# Changing a nanobody against DnaJ homolog subfamily C member 17

The target was DnaJ homolog subfamily C member 17: MAVTKELLQMDLYALLGIEEKAADKEVKKAYRQKALSCHPDKNPDNPRAAELFHQLSQALEVLTDAAARAAYDKVRKAKKQAAERTQKLDERRKKVKLDLEARERQAQAQGSEEEEDSRSTRTLEQEVAEP

The starting nanobody, numbered sequentially along its chain, was: DVQLVESGGGLVQPGGSLRLSCAASGRTSDIYATGWFRQAPGKAREFVVAIDLVDMTYDAVSLEGRFTISRDNAKNTVYLQINSLRPEDTAVYYCASKLRTFSSIPKEESDYNYWGQGTLVTVSS

Co-folded model of the target and the binder:
Amino acid sequence: MAVTKELLQMDLYALLGIEEKAADKEVKKAYRQKALSCHPDKNPDNPRAAELFHQLSQALEVLTDAAARAAYDKVRKAKKQAAERTQKLDERRKKVKLDLEARERQAQAQGSEEEEDSRSTRTLEQEVAEP
Amino acid sequence: DVQLVESGGGLVQPGGSLRLSCAASGRTSDIYATGWFRQAPGKAREFVVAIDLVDMTYDAVSLEGRFTISRDNAKNTVYLQINSLRPEDTAVYYCASKLRTFSSIPKEESDYNYWGQGTLVTVSS
């Protein structure tokens, strides 16, 4: 039984409201409780309920099959690690951008001060030179 | 592989009750759901009821709750209790098992992998 690419994109533990360490018994209990609210016999002609029920059923099948769960957990761990690396890189990029913007603001303020100071000095020199 | 054997069919009077049995053998740990289907003479086979691995049940709406499914895991047997029998309930009743497929609600005949040979229920005075 193969875990599809679509299933690997889903957070099956969050969907069932359970922890990653949940045993088969806990997975089944959580499924039963959540699936009752969207059961197709009680929710006929309701596409939202049907989709949720389908997703819950997929979570049950994956998390109660040892091989499927192991494959799912392996990919989930790898995605978590990759996301953490990306977040650290984004934080570094954000810091560099903020530092650059601060330097640009200081350069603009310093340039304005230098221009004003140079203008004042030039004005004083003009006054002295007239004579 | 899974093997399924139905039993308990027979001749009953209208208003009576009957309990059908479906004994499973072989690789039963792979079964996601067990269902009952029926086929009346000259008609397409139709879904009746199913029970999944967490004992959630699924009913055909038109059967008005007269059909109750249950499971005895110690005997690897699923039962169909039929109450208030009517002449239109006359059919061959088939037990079927559905494996894990990550697919759908266990009401579609095409999703079931293994089938019994059927047991005849006849309702007449």

All the structures and binding effects here were computed, and none was measured.

## Y32->R/Y58->F

Looking at Y32->R/Y58->F, the predicted verdict on binding was favorable. In the binder's CDR1, Y32 had rested against target L60 and E61. Arginine stayed against E61, formed a salt bridge with it and hydrogen-bonded to target T64, while binder R100 lost its hydrogen bonds there. In CDR2, F58 covered target H39, P40 and F53 just as tyrosine had. The charge pairing may have helped, but the changes came together, and both passed into the parent, our best design so far.

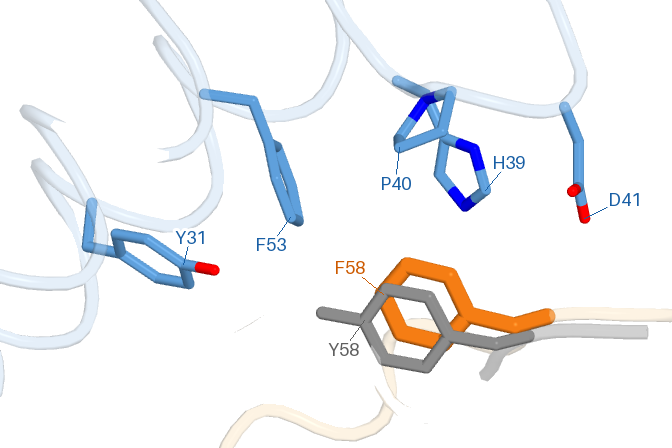
Y58->F beside target H39, P40 and F53, with the old side chain gray, the new one orange and target residues blue. The close-ups each come from a single predicted structure, whose polar contacts are dashed; a bond that most other predictions lack is treated as absent in the text.

## R32->Y/K98->R

When R32->Y/K98->R was made, predicted binding went down. Binder position 32 lost its salt bridge to target E61 and its hydrogen bond to T64. In CDR3, R98 bridged to E61 where lysine had made no lasting contact, but that apparently did not compensate. The parent stayed.

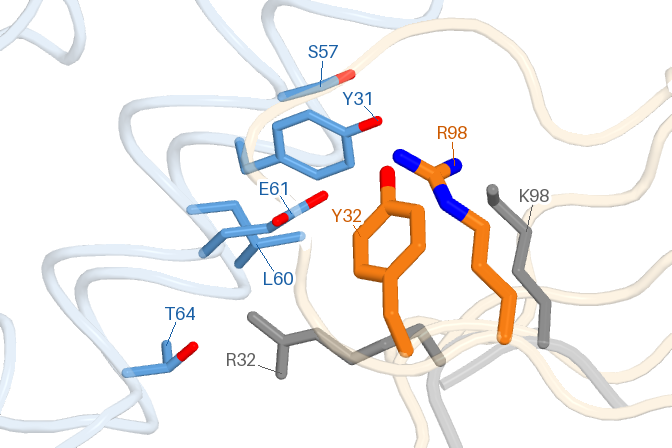
R32->Y/K98->R near target L60, E61 and T64.

## K107->H

K107->H was predicted to bind about as well as the parent, which was retained. This CDR3 change removed a salt bridge to target D41, as one might expect of a shorter, mostly uncharged side chain. New contacts from binder T101 to target L60 and E61 may have offset the loss.

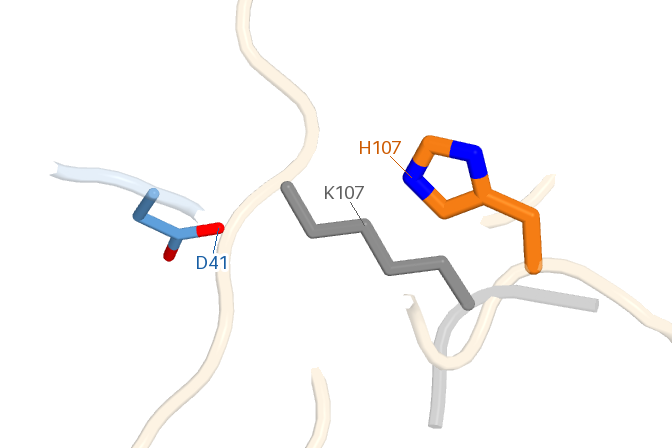
K107->H with target D41.

## V54->Q/D55->E

As for V54->Q/D55->E, it seemed to hurt predicted binding badly and was dropped. In CDR2, V54 had nestled against target K28, Y31 and R32, and both positions had made backbone hydrogen bonds with that arginine. Glutamine touched target K28, Y31 and L60, but the bonds disappeared, glutamate found no stable partner, and binder L53 lost its packing. The longer side chains perhaps displaced a closely fitted loop.

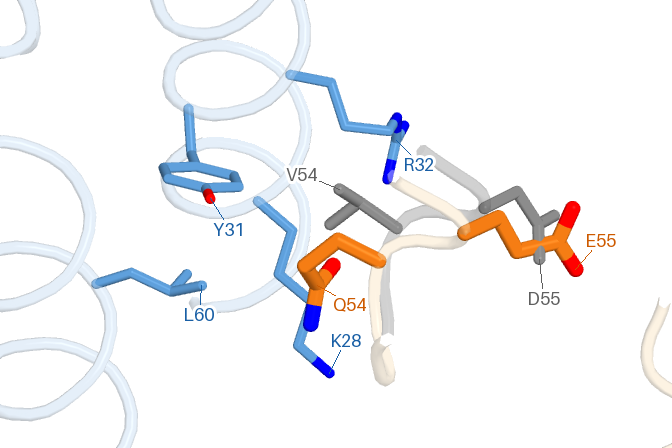
V54->Q/D55->E among target K28, Y31, R32 and L60.

## R32->L/T57->K

On the matter of R32->L/T57->K, computed binding was essentially unaffected, and the parent stood. Leucine still touched target E61 but could neither pair with its charge nor hydrogen-bond to T64. Binder R100 picked up T64, possibly compensating, so the salt bridge did not look indispensable. In CDR2, K57 preserved the backbone hydrogen bond to target H39.

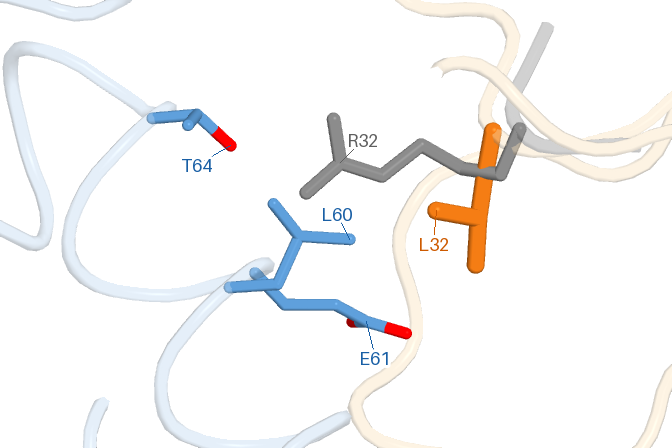
R32->L beside target L60, E61 and T64.

## T57->N/F58->Y

For T57->N/F58->Y, the predicted verdict was neutral, and neither change was kept. Asparagine maintained the backbone bond to target H39, an interaction that need not depend on the side chain. Tyrosine lay against target H39, P40 and F53 as phenylalanine had, suggesting that either ring suited this patch.

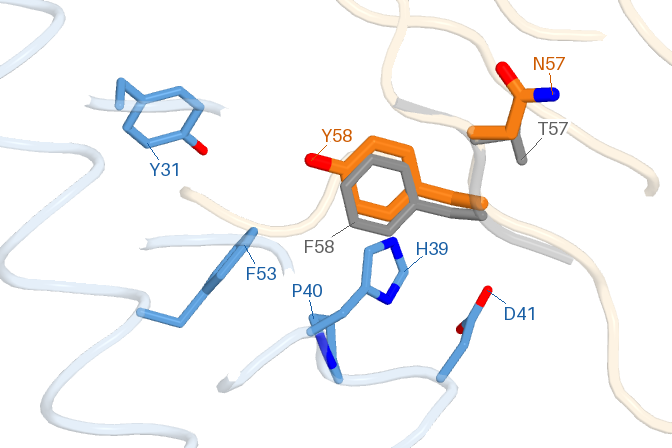
T57->N/F58->Y with target H39, P40, D41 and F53.

## F58->P/S104->L

With F58->P/S104->L in the binder, predicted binding fell sharply, and the variant was discarded. F58 had covered target H39, P40 and F53, while S104 in CDR3 had only grazed target F53, H54 and S57. The variant could not be placed reliably, so we have no new contacts to read. Proline removes the aromatic ring and constrains the backbone, and leucine adds bulk; either could have been responsible.

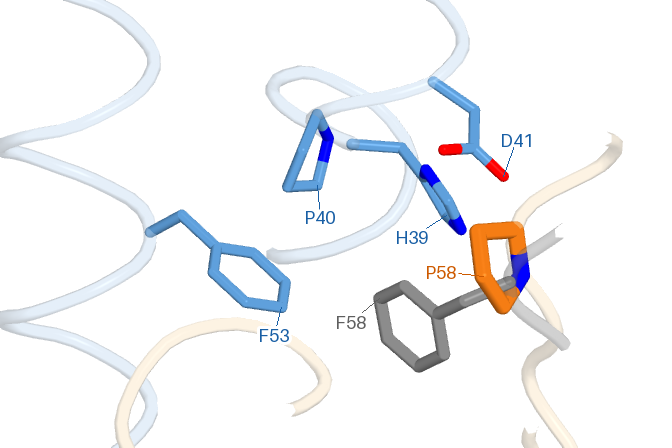
F58->P, laid onto the parent's pose, near target H39, P40, D41 and F53.

## R100->Y/K107->Y

R100->Y/K107->Y came out in the predictions as likely looser than the parent and was set aside. These CDR3 residues had formed salt bridges with target D65 and D41, respectively. Y100 held no consistent contact, whereas Y107 leaned on target P40 and hydrogen-bonded to D41. Giving up both positive charges beside acidic partners plausibly cost more than the rings returned.

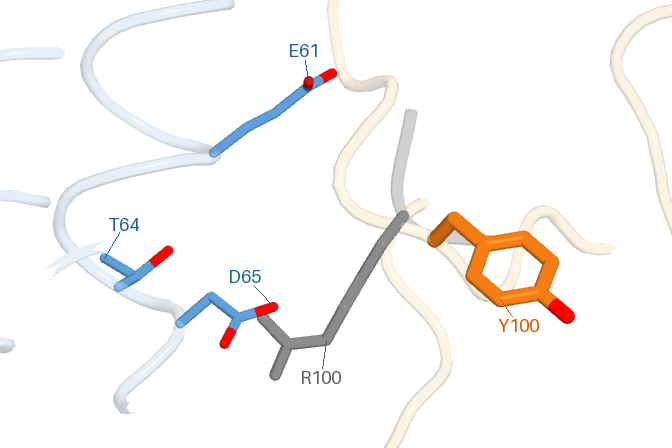
R100->Y near target E61, T64 and D65.

## D55->G/M56->Y

D55->G/M56->Y appeared to do great harm to modelled binding, so the parent remained. D55 had made a backbone hydrogen bond with target R32, and M56 had lain among target R32, A35, L36, H39 and F53. No trustworthy bound arrangement emerged for the variant. A rigid ring may not have fitted where flexible methionine did, or glycine may have loosened CDR2.

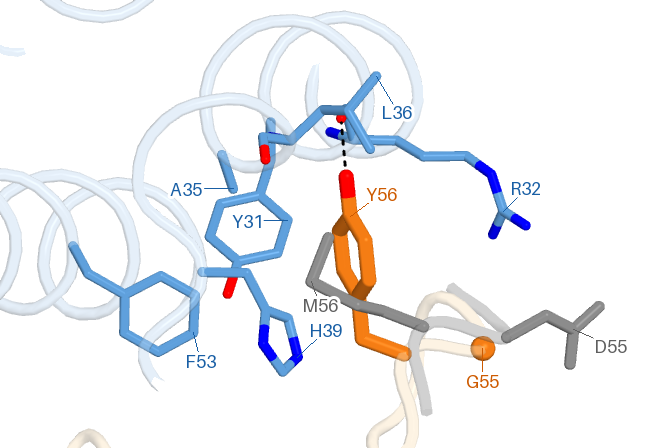
D55->G/M56->Y with target R32, A35, L36, H39 and F53.

## T101->G

In the case of T101->G, predicted binding improved, and this variant became the parent. Glycine kept the CDR3 backbone hydrogen bond to target E61, while the hydrogen bond to target T64 passed from binder R32 to R100. This change came alone, so it earned the credit, although the contacts hardly explained the gain. Glycine perhaps let the loop settle with less strain.

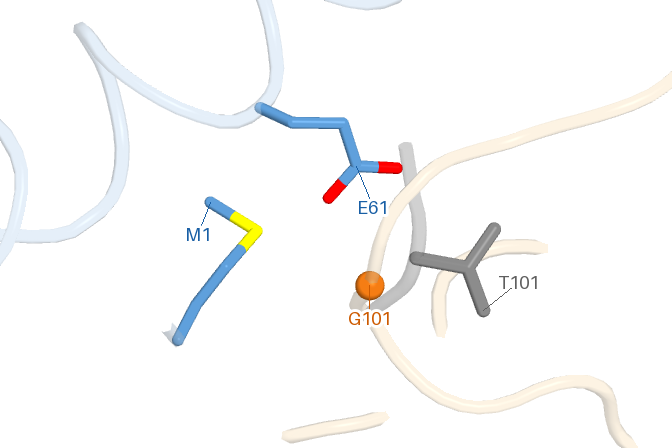
T101->G beside target M1 and E61.

## M56->L/S103->G

Looking at M56->L/S103->G, the computed verdict was neutral, and the parent was unchanged. Leucine kept target L36 but exchanged A35, H39 and F53 for Y31 and R32, apparently a fair trade for another hydrophobic side chain. In CDR3, S103 had lacked a regular partner, and glycine merely brushed target H54.

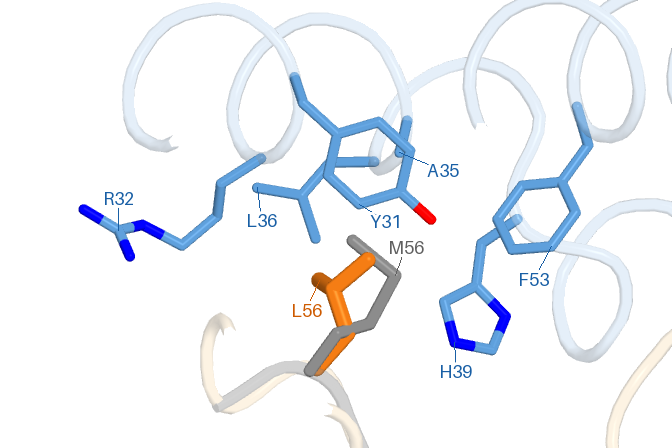
M56->L among target Y31, R32, A35, L36, H39 and F53.

## F102->R/S103->G

When F102->R/S103->G went into CDR3, predicted binding went up, and both changes joined the parent. F102 had touched target M1, L7 and Q58, yet neither new residue made a persistent contact. The gains lay elsewhere: binder R32 hydrogen-bonded to target S57, and binder R100 settled against target M1 and E61. That suggested an indirect effect on loop shape, though neither change was tried alone.

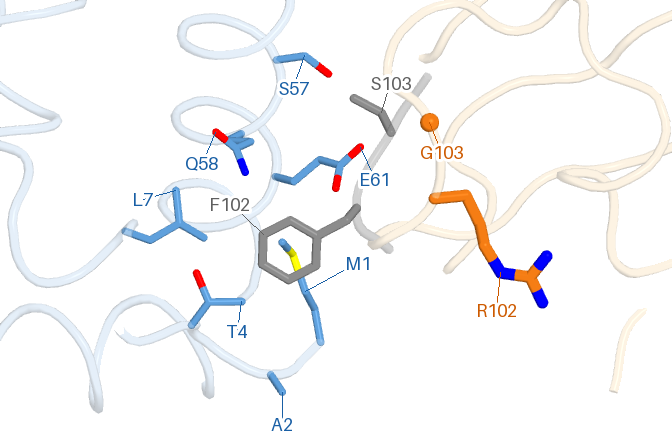
F102->R/S103->G near target M1, L7, S57, Q58 and E61.

## F58->L/D59->G

F58->L/D59->G was predicted to bind far more loosely than the parent and went no further. Binder D59 had sat near the like charge of target D41, so removing it might have looked attractive. But it had also made a backbone hydrogen bond there, beside the F58 ring on target H39, P40 and F53. The variant's placement was too uncertain to interpret; losing the ring, freeing the backbone or both may have unseated CDR2.

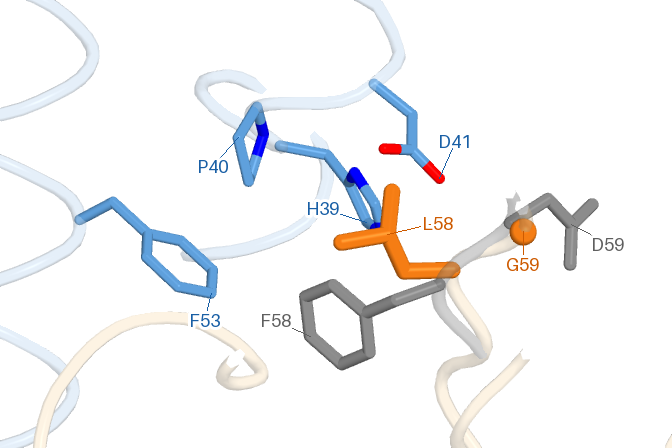
F58->L/D59->G, laid onto the parent's pose, with target H39, P40, D41 and F53.

## M56->L/S110->E

M56->L/S110->E seemed not to matter for predicted binding and was not adopted. Leucine again met target Y31, R32 and L36, giving up methionine's reach to A35, H39 and F53. At CDR3 position 110, neither serine nor glutamate steadily engaged the target, so the added charge had no evident partner.

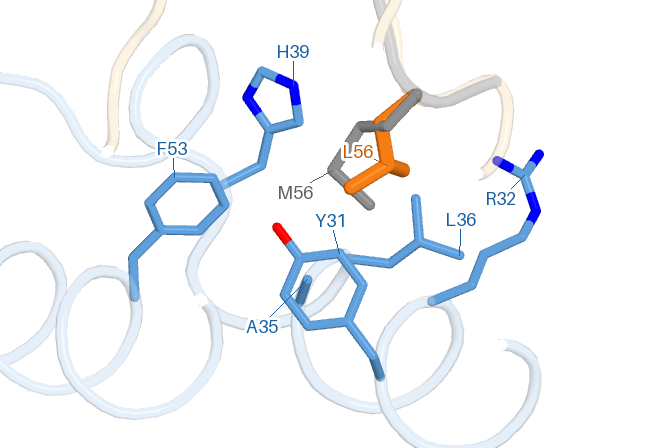
M56->L beside target Y31, R32, L36 and F53.

## M56->L

On the matter of M56->L alone, expected binding was much the same, and the parent kept methionine. Leucine made the same shift from target A35, H39 and F53 toward Y31, and binder R100 lost touch with target M1. This was the most direct evidence that the site accepted either aliphatic side chain.

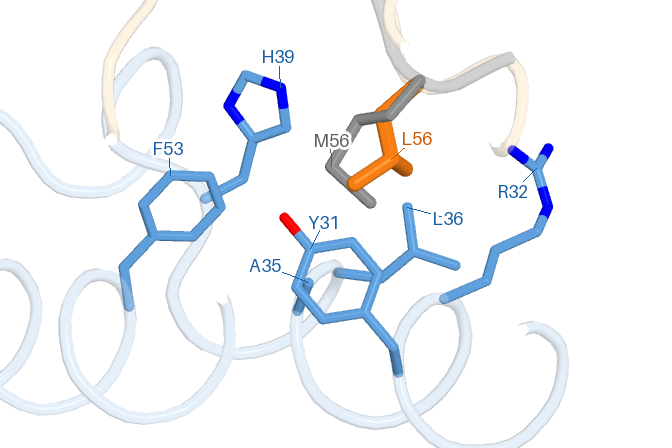
M56->L with target Y31, R32, A35, L36, H39 and F53.

## Y32->R/Y58->F/T101->G/F102->R/S103->G

The best design overall carried these changes and was predicted to bind far better than the start, with a confidently modelled interface.

Its sequence was: DVQLVESGGGLVQPGGSLRLSCAASGRTSDIRATGWFRQAPGKAREFVVAIDLVDMTFDAVSLEGRFTISRDNAKNTVYLQINSLRPEDTAVYYCASKLRGRGSIPKEESDYNYWGQGTLVTVSS

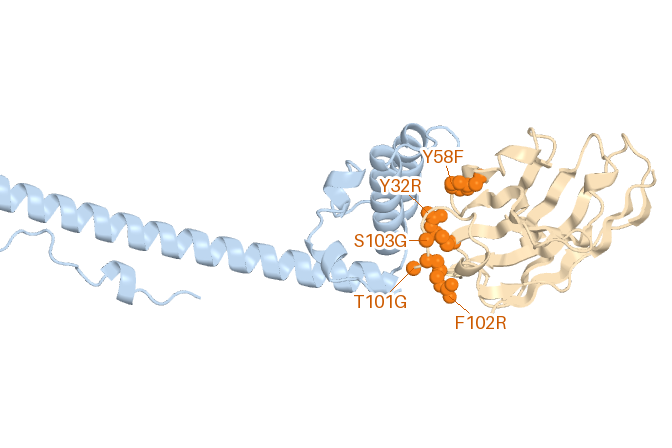
The whole final complex, with the target pale blue, the binder pale orange and side chains that differ from the start as orange spheres.

So what did this target want? The predictions favored a closely fitted CDR2, with binder L53 and V54 against target K28 and L60, methionine or leucine at 56 beside target L36, and an aromatic ring at 58 over target H39, P40 and F53. Backbone hydrogen bonds tied this loop to target R32, H39 and D41, and binder position 57 tolerated different polar side chains.

Elsewhere, they favored the combination that put binder R32 near target E61, although a variant with leucine there held level. In CDR3 they preferred glycine at 101 and R102 together with G103. Binder R100 lay against target E61 and T64, hydrophobic I105 covered target P40 and F53, and K107 supplied a dispensable salt bridge to target D41.

What they disfavored came in pairs: lengthening binder residues 54 and 55, combining G55 with Y56, combining Y32 with R98, or replacing both R100 and K107 with tyrosine. Both variants that lost the aromatic ring at 58 also fared far worse, each with another change alongside. On these predictions, the safer course was to preserve the shape of CDR2 and seek gains in CDR3.